# Mutations in an antibody Fv against the exodeoxyribonuclease 7 small subunit

The target was the exodeoxyribonuclease 7 small subunit from Mycobacterium bovis.

Target sequence (residues cited without a prefix): MVCDPNGDDTGRTHATVPVSQLGYEACRDELMEVVRLLEQGGLDLDASLRLWERGEQLAKRCEEHLAGARQRVSDVLAGDEAQNG

Starting Fv (heavy chain H: and light chain L:, each numbered sequentially): VH: EVQLVQSGAEVKKPGESLKISCKGSGYTSTSYPIAWVRQMPGKGLEWMGMINPYLGFTRYSPSFQGQVTISADKSITTAYLQWSSLKASDTAMYYCARAVLTEEYIEMYWGQGTLVTVSS VL: DIVMTQTPLSSPVTLGQPASISCRSSQSLLTSGGNTYLSWLQQRPGQPPRLLIYKVSNRASGVPDRFSGSGAGTDFTLKISRVEAEDVGVYYCMQIFQLPTTFGGGTKVEIK

Co-folded model of the target and the binder:
Amino acid sequence: MVCDPNGDDTGRTHATVPVSQLGYEACRDELMEVVRLLEQGGLDLDASLRLWERGEQLAKRCEEHLAGARQRVSDVLAGDEAQNG
Amino acid sequence: EVQLVQSGAEVKKPGESLKISCKGSGYTSTSYPIAWVRQMPGKGLEWMGMINPYLGFTRYSPSFQGQVTISADKSITTAYLQWSSLKASDTAMYYCARAVLTEEYIEMYWGQGTLVTVSS
Amino acid sequence: DIVMTQTPLSSPVTLGQPASISCRSSQSLLTSGGNTYLSWLQQRPGQPPRLLIYKVSNRASGVPDRFSGSGAGTDFTLKISRVEAEDVGVYYCMQIFQLPTTFGGGTKVEIK
């Protein structure tokens, strides 16, 4: 199996990993690559639309991870506050 | 209903800075790109560039690269077009536009336009 | 950049008669997915542009059926079967096949 970030063949390794299975770092890294490809140019609109759709899914997943981390910090601070107070 | 509302007309002198805005409203999210289009008096349409505010992705026409800055605040669905130093040749009508592109169809929404006049 | 060449520059038309506008692109607008991303815009006097036709021949929402688009490859046509007073304005072809988006030079339709 050949993985090539410059060609359509990357869809085999890329398309089989649902965003729900990606951790924050993996989502962020893939999102940055999607944005890089879109900014590079040279894609026809159909290719660009597919990358847009994947990028939106990744961005949403990144936000979910960040919201979860904020909640965990808030829970720790609230627990510390209750014990001290 | 999707609407794009632009900031009001501007009268400026060469060398001044300017930032104009395009605020979208409706039930649709900030995920759709917003483009800026220039129309000089009596002339045709020129695509300046676009931003996808959700992804933070921008693209400029080569003619406008380095001449303007396109930005957005996705929390309030506003896009901006900004000059650091205006020239008389920047006198034009500026439109924002948003395209909703699906596999099957395309819809476009246009702002009402912002007239920018730059004169001594 | 994809150059869009539009003719005629001006199209004075007797009310109720047809108008035809040509657009030629410097390269094919057909994607590998089989879509041809050629659109037509209408700009009435004093108004922003609006989308008339997308993907060569599809009328946008609210566009009367007197407007039709055709073409393939690099050659495209917009037709107005019976020009009405409200059709006065400037018409642009537009490609969104590849960034940067580019427009034709415009065709002014007016009643003579």
């Amino acid at each position: 199996m050949v993985c090539d970030p410059n060609g359509d063949d990357t869809g085999r390794t890329h398309a089989t990993v649902p965003v729900s299975q990606l951790g924050y770092e993996a989502c962020r890294d893939e999102l940055m690559e999607v944005v890089r490809l879109l900014e590079q140019g040279g894609l026809d609109l159909d290719a660009s639309l597919r990358l847009w759709e994947r990028g939106e899914q990744l961005a949403k997943r990144c936000e979910e991870h960040l919201a979860g981390a904020r909640q965990r910090v808030s829970d720790v601070l609230a627990g510390d506050e209750a014990q001290n107070g | 209903e999707v609407q794009l509302v632009q900031s009001g007309a501007e009268v400026k002198k060469p060398g001044e800075s300017l930032k104009i805005s395009c605020k979208g409203s409706g039930y649709t999210s900030t995920s759709y790109p917003i483009a800026w289009v220039r129309q000089m008096p009596g002339k045709g349409l020129e695509w300046m560039g676009m931003i996808n505010p959700y992804l933070g992705f921008t693209r400029y026409s080569p003619s406008f690269q380095g001449q303007v800055t396109i930005s957005a605040d996705k929390s309030i669905t506003t896009a901006y077009l900004q000059w650091s130093s205006l020239k008389a040749s920047d006198t034009a009508m500026y439109y924002c536009a948003r395209a909703v592109l699906t596999e099957e169809y395309i819809e476009m929404y246009w702002g009402q336009g912002t007239l920018v006049t730059v004169s001594s | 950049d994809i150059v869009m060449t539009q003719t005629p520059l001006s199209s004075p038309v007797t009310l109720g008669q047809p108008a035809s506008i040509s657009c030629r692109s410097s390269q094919s607008l057909l994607t590998s997915g089989g879509n041809t991303y050629l659109s037509w815009l209408q700009q009435r006097p004093g108004q922003p542009p609006r989308l008339l036709i997308y993907k060569v021949s599809n009328r946008a929402s609210g566009v009367p059926d007197r407007f039709s688009g055709s073409g393939a490859g690099t050659d495209f046509t917009l037709k107005i079967s019976r020009v009405e007073a409200e059709d006065v304005g400037v018409y642009y072809c537009m490609q969104i096949f590849q960034l940067p988006t580019t427009f034709g030079g415009g065709t002014k339709v007016e009643i003579k």

The structures and binding effects described here, however plausible, were computed rather than measured.

## 1. H:S31F

The H:S31F variant's affinity was estimated to be close to that of the starting design, which was retained. In CDR-H1, serine had only grazed E56, and phenylalanine found no stable partner. Contacts elsewhere were both gained and lost.

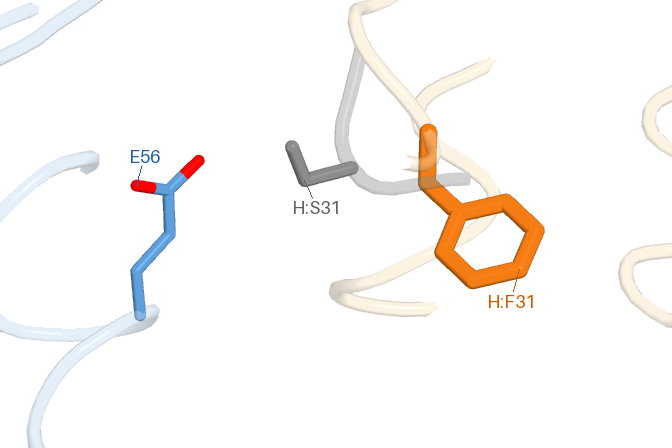
H:S31F near E56, with the old side chain gray, the new one orange and the target residue blue. The close-ups each come from a single predicted structure, whose polar contacts are dashed; some don't hold up in repeat predictions, and the text doesn't count them.

## 2. H:L101P

Here H:L101P kept predicted binding steady and was not adopted. This CDR-H3 position traded packing against L45 for L49, while H:Y32 reached W52. One nonpolar contact apparently substituted for another.

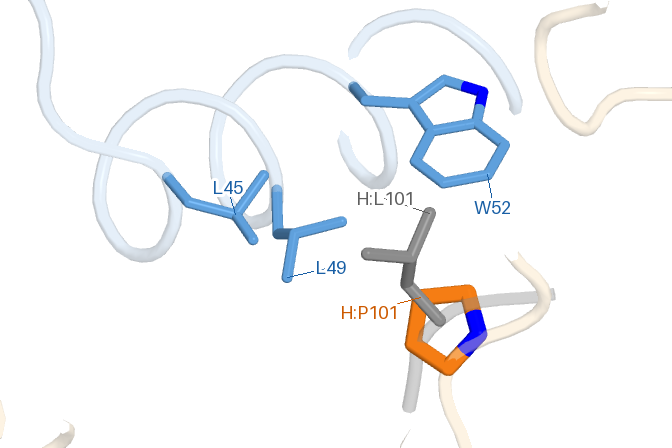
H:L101P with target residues L45, L49 and W52.

## 3. H:N52I and L:G33N

With H:N52I and L:G33N, modelled engagement with the target was slightly enhanced, and both were carried forward. In CDR-H2, isoleucine packed against W52, where asparagine had made no lasting contact. In CDR-L1, the new asparagine rested against D46, which glycine had only brushed. H:Y32 also met L49 and W52, and H:R59 hydrogen-bonded to the L38 backbone. Isoleucine suits an aromatic surface, but neither mutation's effect was isolated.

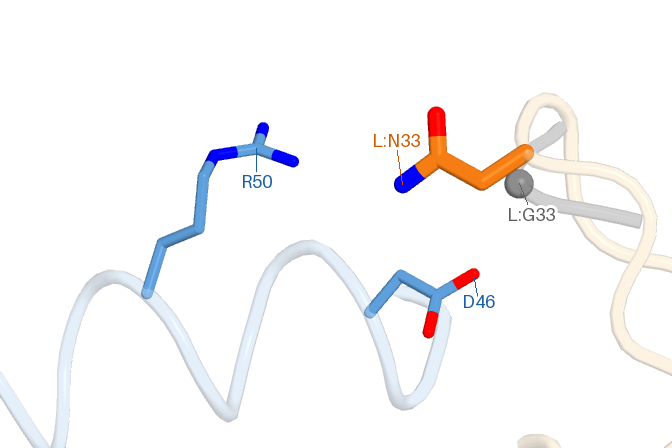
L:G33N with target residues D46 and R50.

## 4. L:Q98L

Relative to the best design so far, L:Q98L gave an equivalent predicted binder and was set aside. This CDR-L3 position exchanged a hydrogen bond to the G42 backbone, which leucine's side chain cannot make, for packing against D44. The two may have roughly balanced.

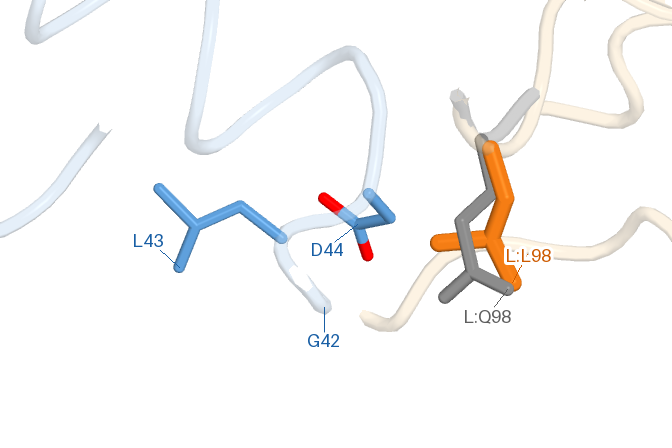
L:Q98L with target residues G42, L43 and D44.

## 5. H:S31F and H:Y54I

Once H:S31F and H:Y54I were in the sequence, computed affinity was higher, making this the best design so far. H:F31 gave up serine's hydrogen bond to E56 but lay across W52, E53 and E56. In CDR-H2, H:I54 reached A59 and K60 as well as E56, tyrosine's only partner.

Both plausibly covered nonpolar helix surface, including the carbon stems of charged residues. H:S31F alone had been neutral in the starting design, so the gain may have reflected H:Y54I, the pairing or the changed background.

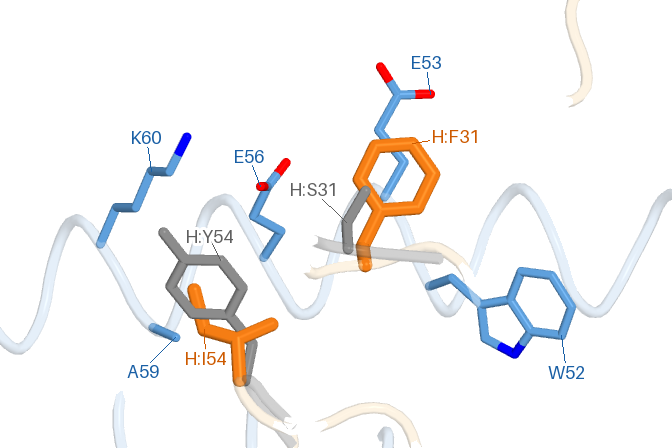
H:S31F and H:Y54I with target residues W52, E53, E56, A59 and K60.

## 6. H:L101P and L:F97N

Affinity with H:L101P and L:F97N was estimated to be lower than that of design 5, and both were dropped. Proline preserved the L45 and L49 contacts. In CDR-L3, asparagine kept the backbone hydrogen bond with L45 but lost phenylalanine's packing against D44, and neighboring L:Q98 lost its bond to G42. Although L:S32 gained bonds to D44, losing the ring was the likelier cause, since H:L101P had earlier been tolerated.

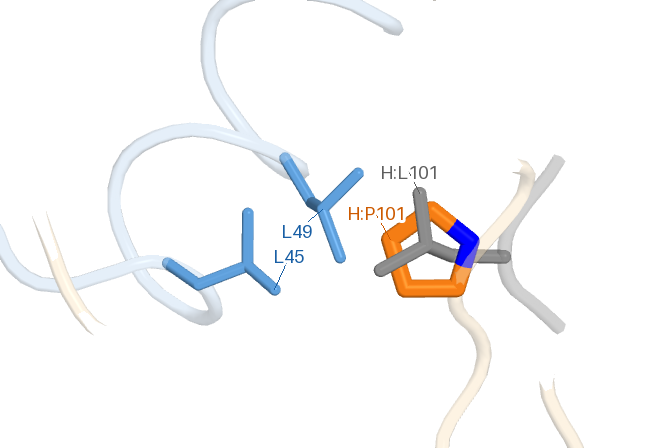
H:L101P with target residues L45 and L49.

## 7. H:I54S and L:Q98L

Together, H:I54S and L:Q98L held predicted binding steady, and neither was kept. Serine retained E56 but lost A59 and K60, while leucine packed against G42 and D44 without glutamine's hydrogen bond. New contacts from H:M50 to W52 and L:N33 to D46 may have compensated, or isoleucine's extra reach may have mattered little.

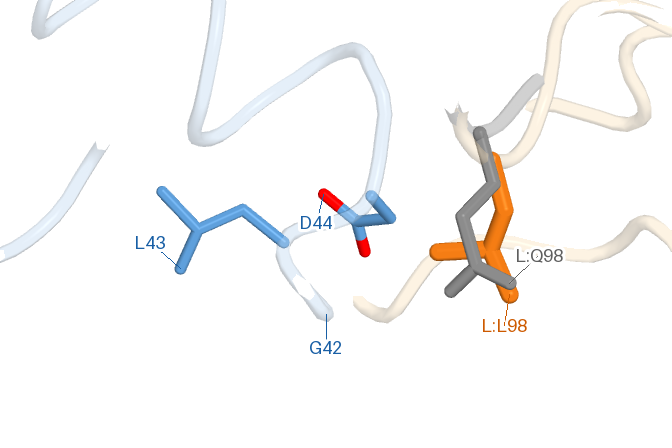
L:Q98L beside target residues G42, L43 and D44.

## 8. L:N33K

When the binder took on L:N33K, its expected engagement was preserved, and design 5 stood. Lysine lay against D46 as asparagine had, and the complementary charge brought no evident advantage.

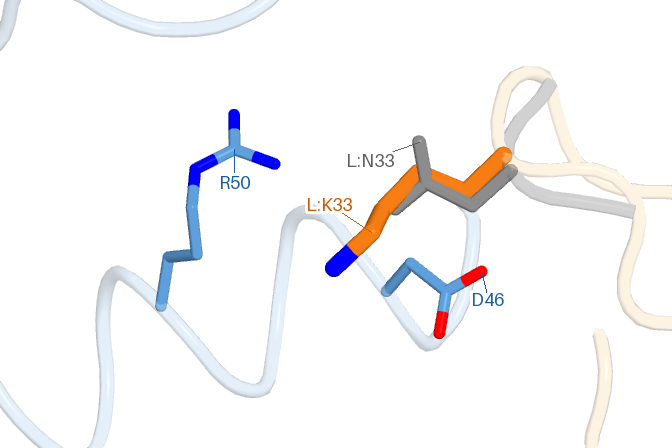
L:N33K with target residues D46 and R50.

## 9. H:F31M and L:I96L

Compared with design 5, H:F31M and L:I96L made an equivalent binder in the prediction and were not retained. Methionine covered W52, E53 and E56 like phenylalanine, suggesting that a ring was unnecessary there. In CDR-L3, leucine only skimmed L45, against which isoleucine had packed, while H:Y32 regained W52.

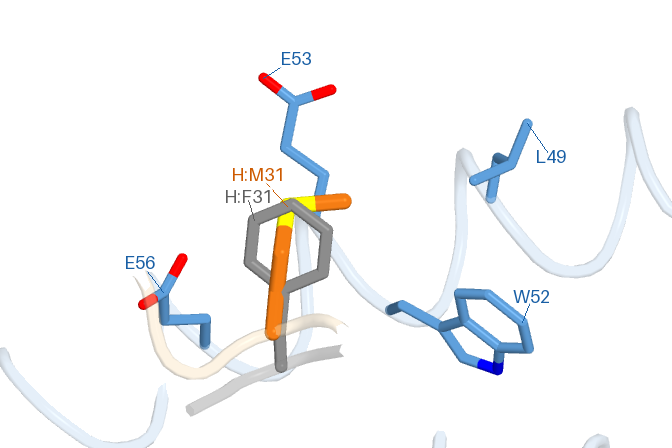
H:F31M with target residues L49, W52, E53 and E56.

## 10. L:F97Y

With L:F97Y in place, computed affinity was essentially unchanged, so phenylalanine stayed. Tyrosine kept both the D44 packing and the backbone bond with L45, consistent with a useful ring and a dispensable hydroxyl.

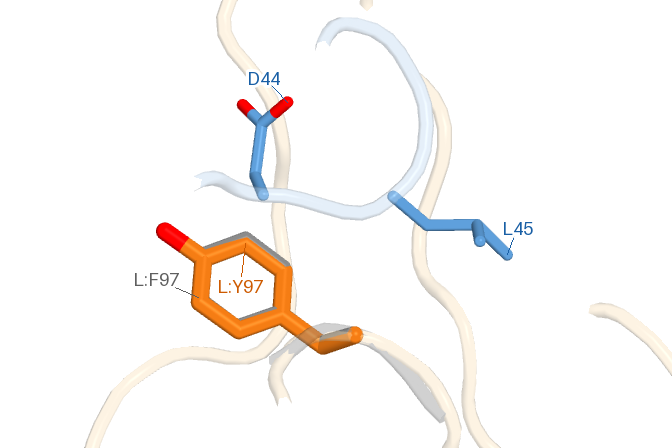
L:F97Y with target residues D44 and L45.

## 11. L:T31R and L:N35D

The variant carrying L:T31R and L:N35D had far lower estimated affinity than the best design so far and was discarded. Both original CDR-L1 residues had hydrogen-bonded to D46. The Fv now adopted a different pose, with arginine at E39 and aspartate lacking a stable partner. Arginine's bulk, or repulsion between aspartate and D46, could have disrupted the original network.

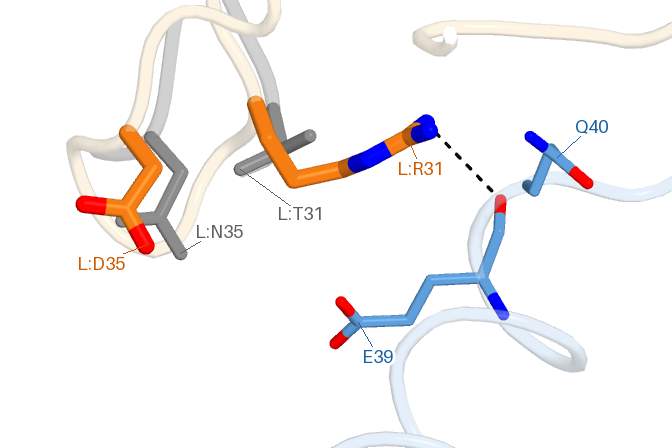
L:T31R and L:N35D with target residues E39 and Q40, the old binder superimposed on the new pose.

## 12. H:L55T and L:I96V

Here H:L55T and L:I96V sharply lowered predicted binding and were rejected. Previously, H:L55 in CDR-H2 had covered G55, and L:I96 had met L45. The variant could not be placed reliably, so no new contacts could explain the result. Both mutations shortened side chains, and threonine may have poorly suited the helix surface left open by glycine.

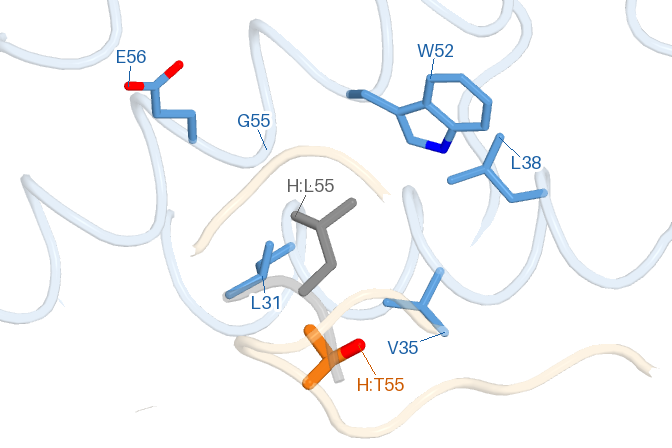
H:L55T with target residues L31, V35, L38, W52, G55 and E56.

## 13. H:F57L

With H:F57L, modelled engagement was severely impaired, and phenylalanine was kept. Its ring, in CDR-H2, had rested on L38 and E39, whereas leucine met A47 in a different pose. This single mutation suggested that hydrophobicity alone was insufficient and that the ring's size or flatness mattered.

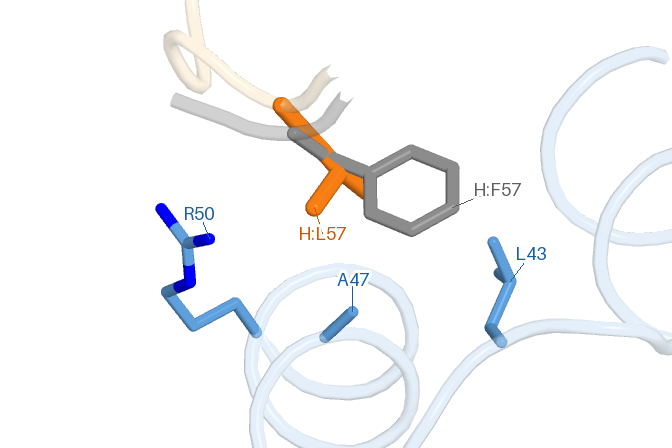
H:F57L with target residues L43, A47 and R50, the old binder superimposed on the new pose.

## 14. H:S29K

Relative to design 5, H:S29K gave a slightly better predicted binder and was carried forward. Serine and lysine alike made only marginal contact with E56 from CDR-H1, so the contacts did not explain the gain. Longer-range attraction to the acidic target was one possibility.

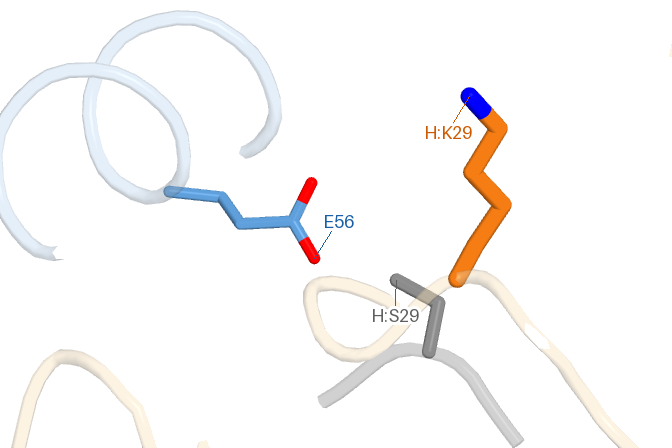
H:S29K with target residue E56.

## 15. L:Y37W

Once L:Y37W was introduced, computed affinity fell below that of design 14, and tyrosine was retained. In CDR-L1, tryptophan kept the L45 contact and the hydrogen bond to D46 but no longer packed against D46. H:I54 lost A59 and K60, and H:L101 lost L49, suggesting that the larger ring unsettled the wider interface.

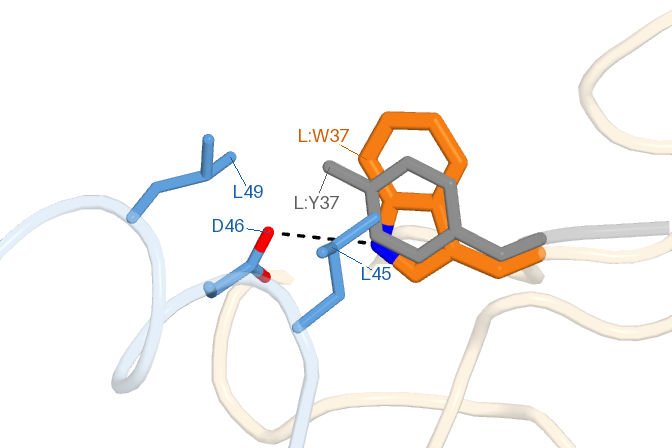
L:Y37W with target residues L45, D46 and L49.

## The best design and what the predictions favored

Design 14 was best overall, combining H:S29K, H:S31F, H:N52I, H:Y54I and L:G33N. It was predicted to bind far better than the start, with moderate confidence in its interface.

Final sequence: VH: EVQLVQSGAEVKKPGESLKISCKGSGYTKTFYPIAWVRQMPGKGLEWMGMIIPILGFTRYSPSFQGQVTISADKSITTAYLQWSSLKASDTAMYYCARAVLTEEYIEMYWGQGTLVTVSS VL: DIVMTQTPLSSPVTLGQPASISCRSSQSLLTSNGNTYLSWLQQRPGQPPRLLIYKVSNRASGVPDRFSGSGAGTDFTLKISRVEAEDVGVYYCMQIFQLPTTFGGGTKVEIK

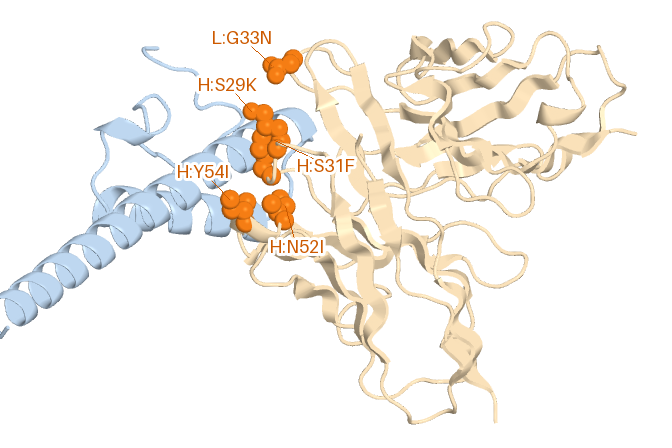
The final complex, with the target pale blue, the binder pale orange and the side chains that differ from the start as orange spheres.

On the heavy chain, the predictions favored nonpolar coverage of the target's helices: an aromatic H:F57 against L38 and E39, and hydrophobic residues at H:31, H:52 and H:55 around W52 through E56. Isoleucine at H:54 and lysine at H:29 were also preferred, on weaker evidence.

On the light chain, they favored neutral hydrogen-bond donors around D46 (L:T31, L:N35 and L:Y37), an aromatic ring at L:97 against D44, and isoleucine or leucine at L:96 near L45.

They disfavored shrinking H:F57 to leucine and enlarging L:Y37 to tryptophan. On the evidence of paired mutations only, they also disfavored placing charges at L:31 and L:35, shortening H:L55 and L:I96 together, and removing the ring at L:97.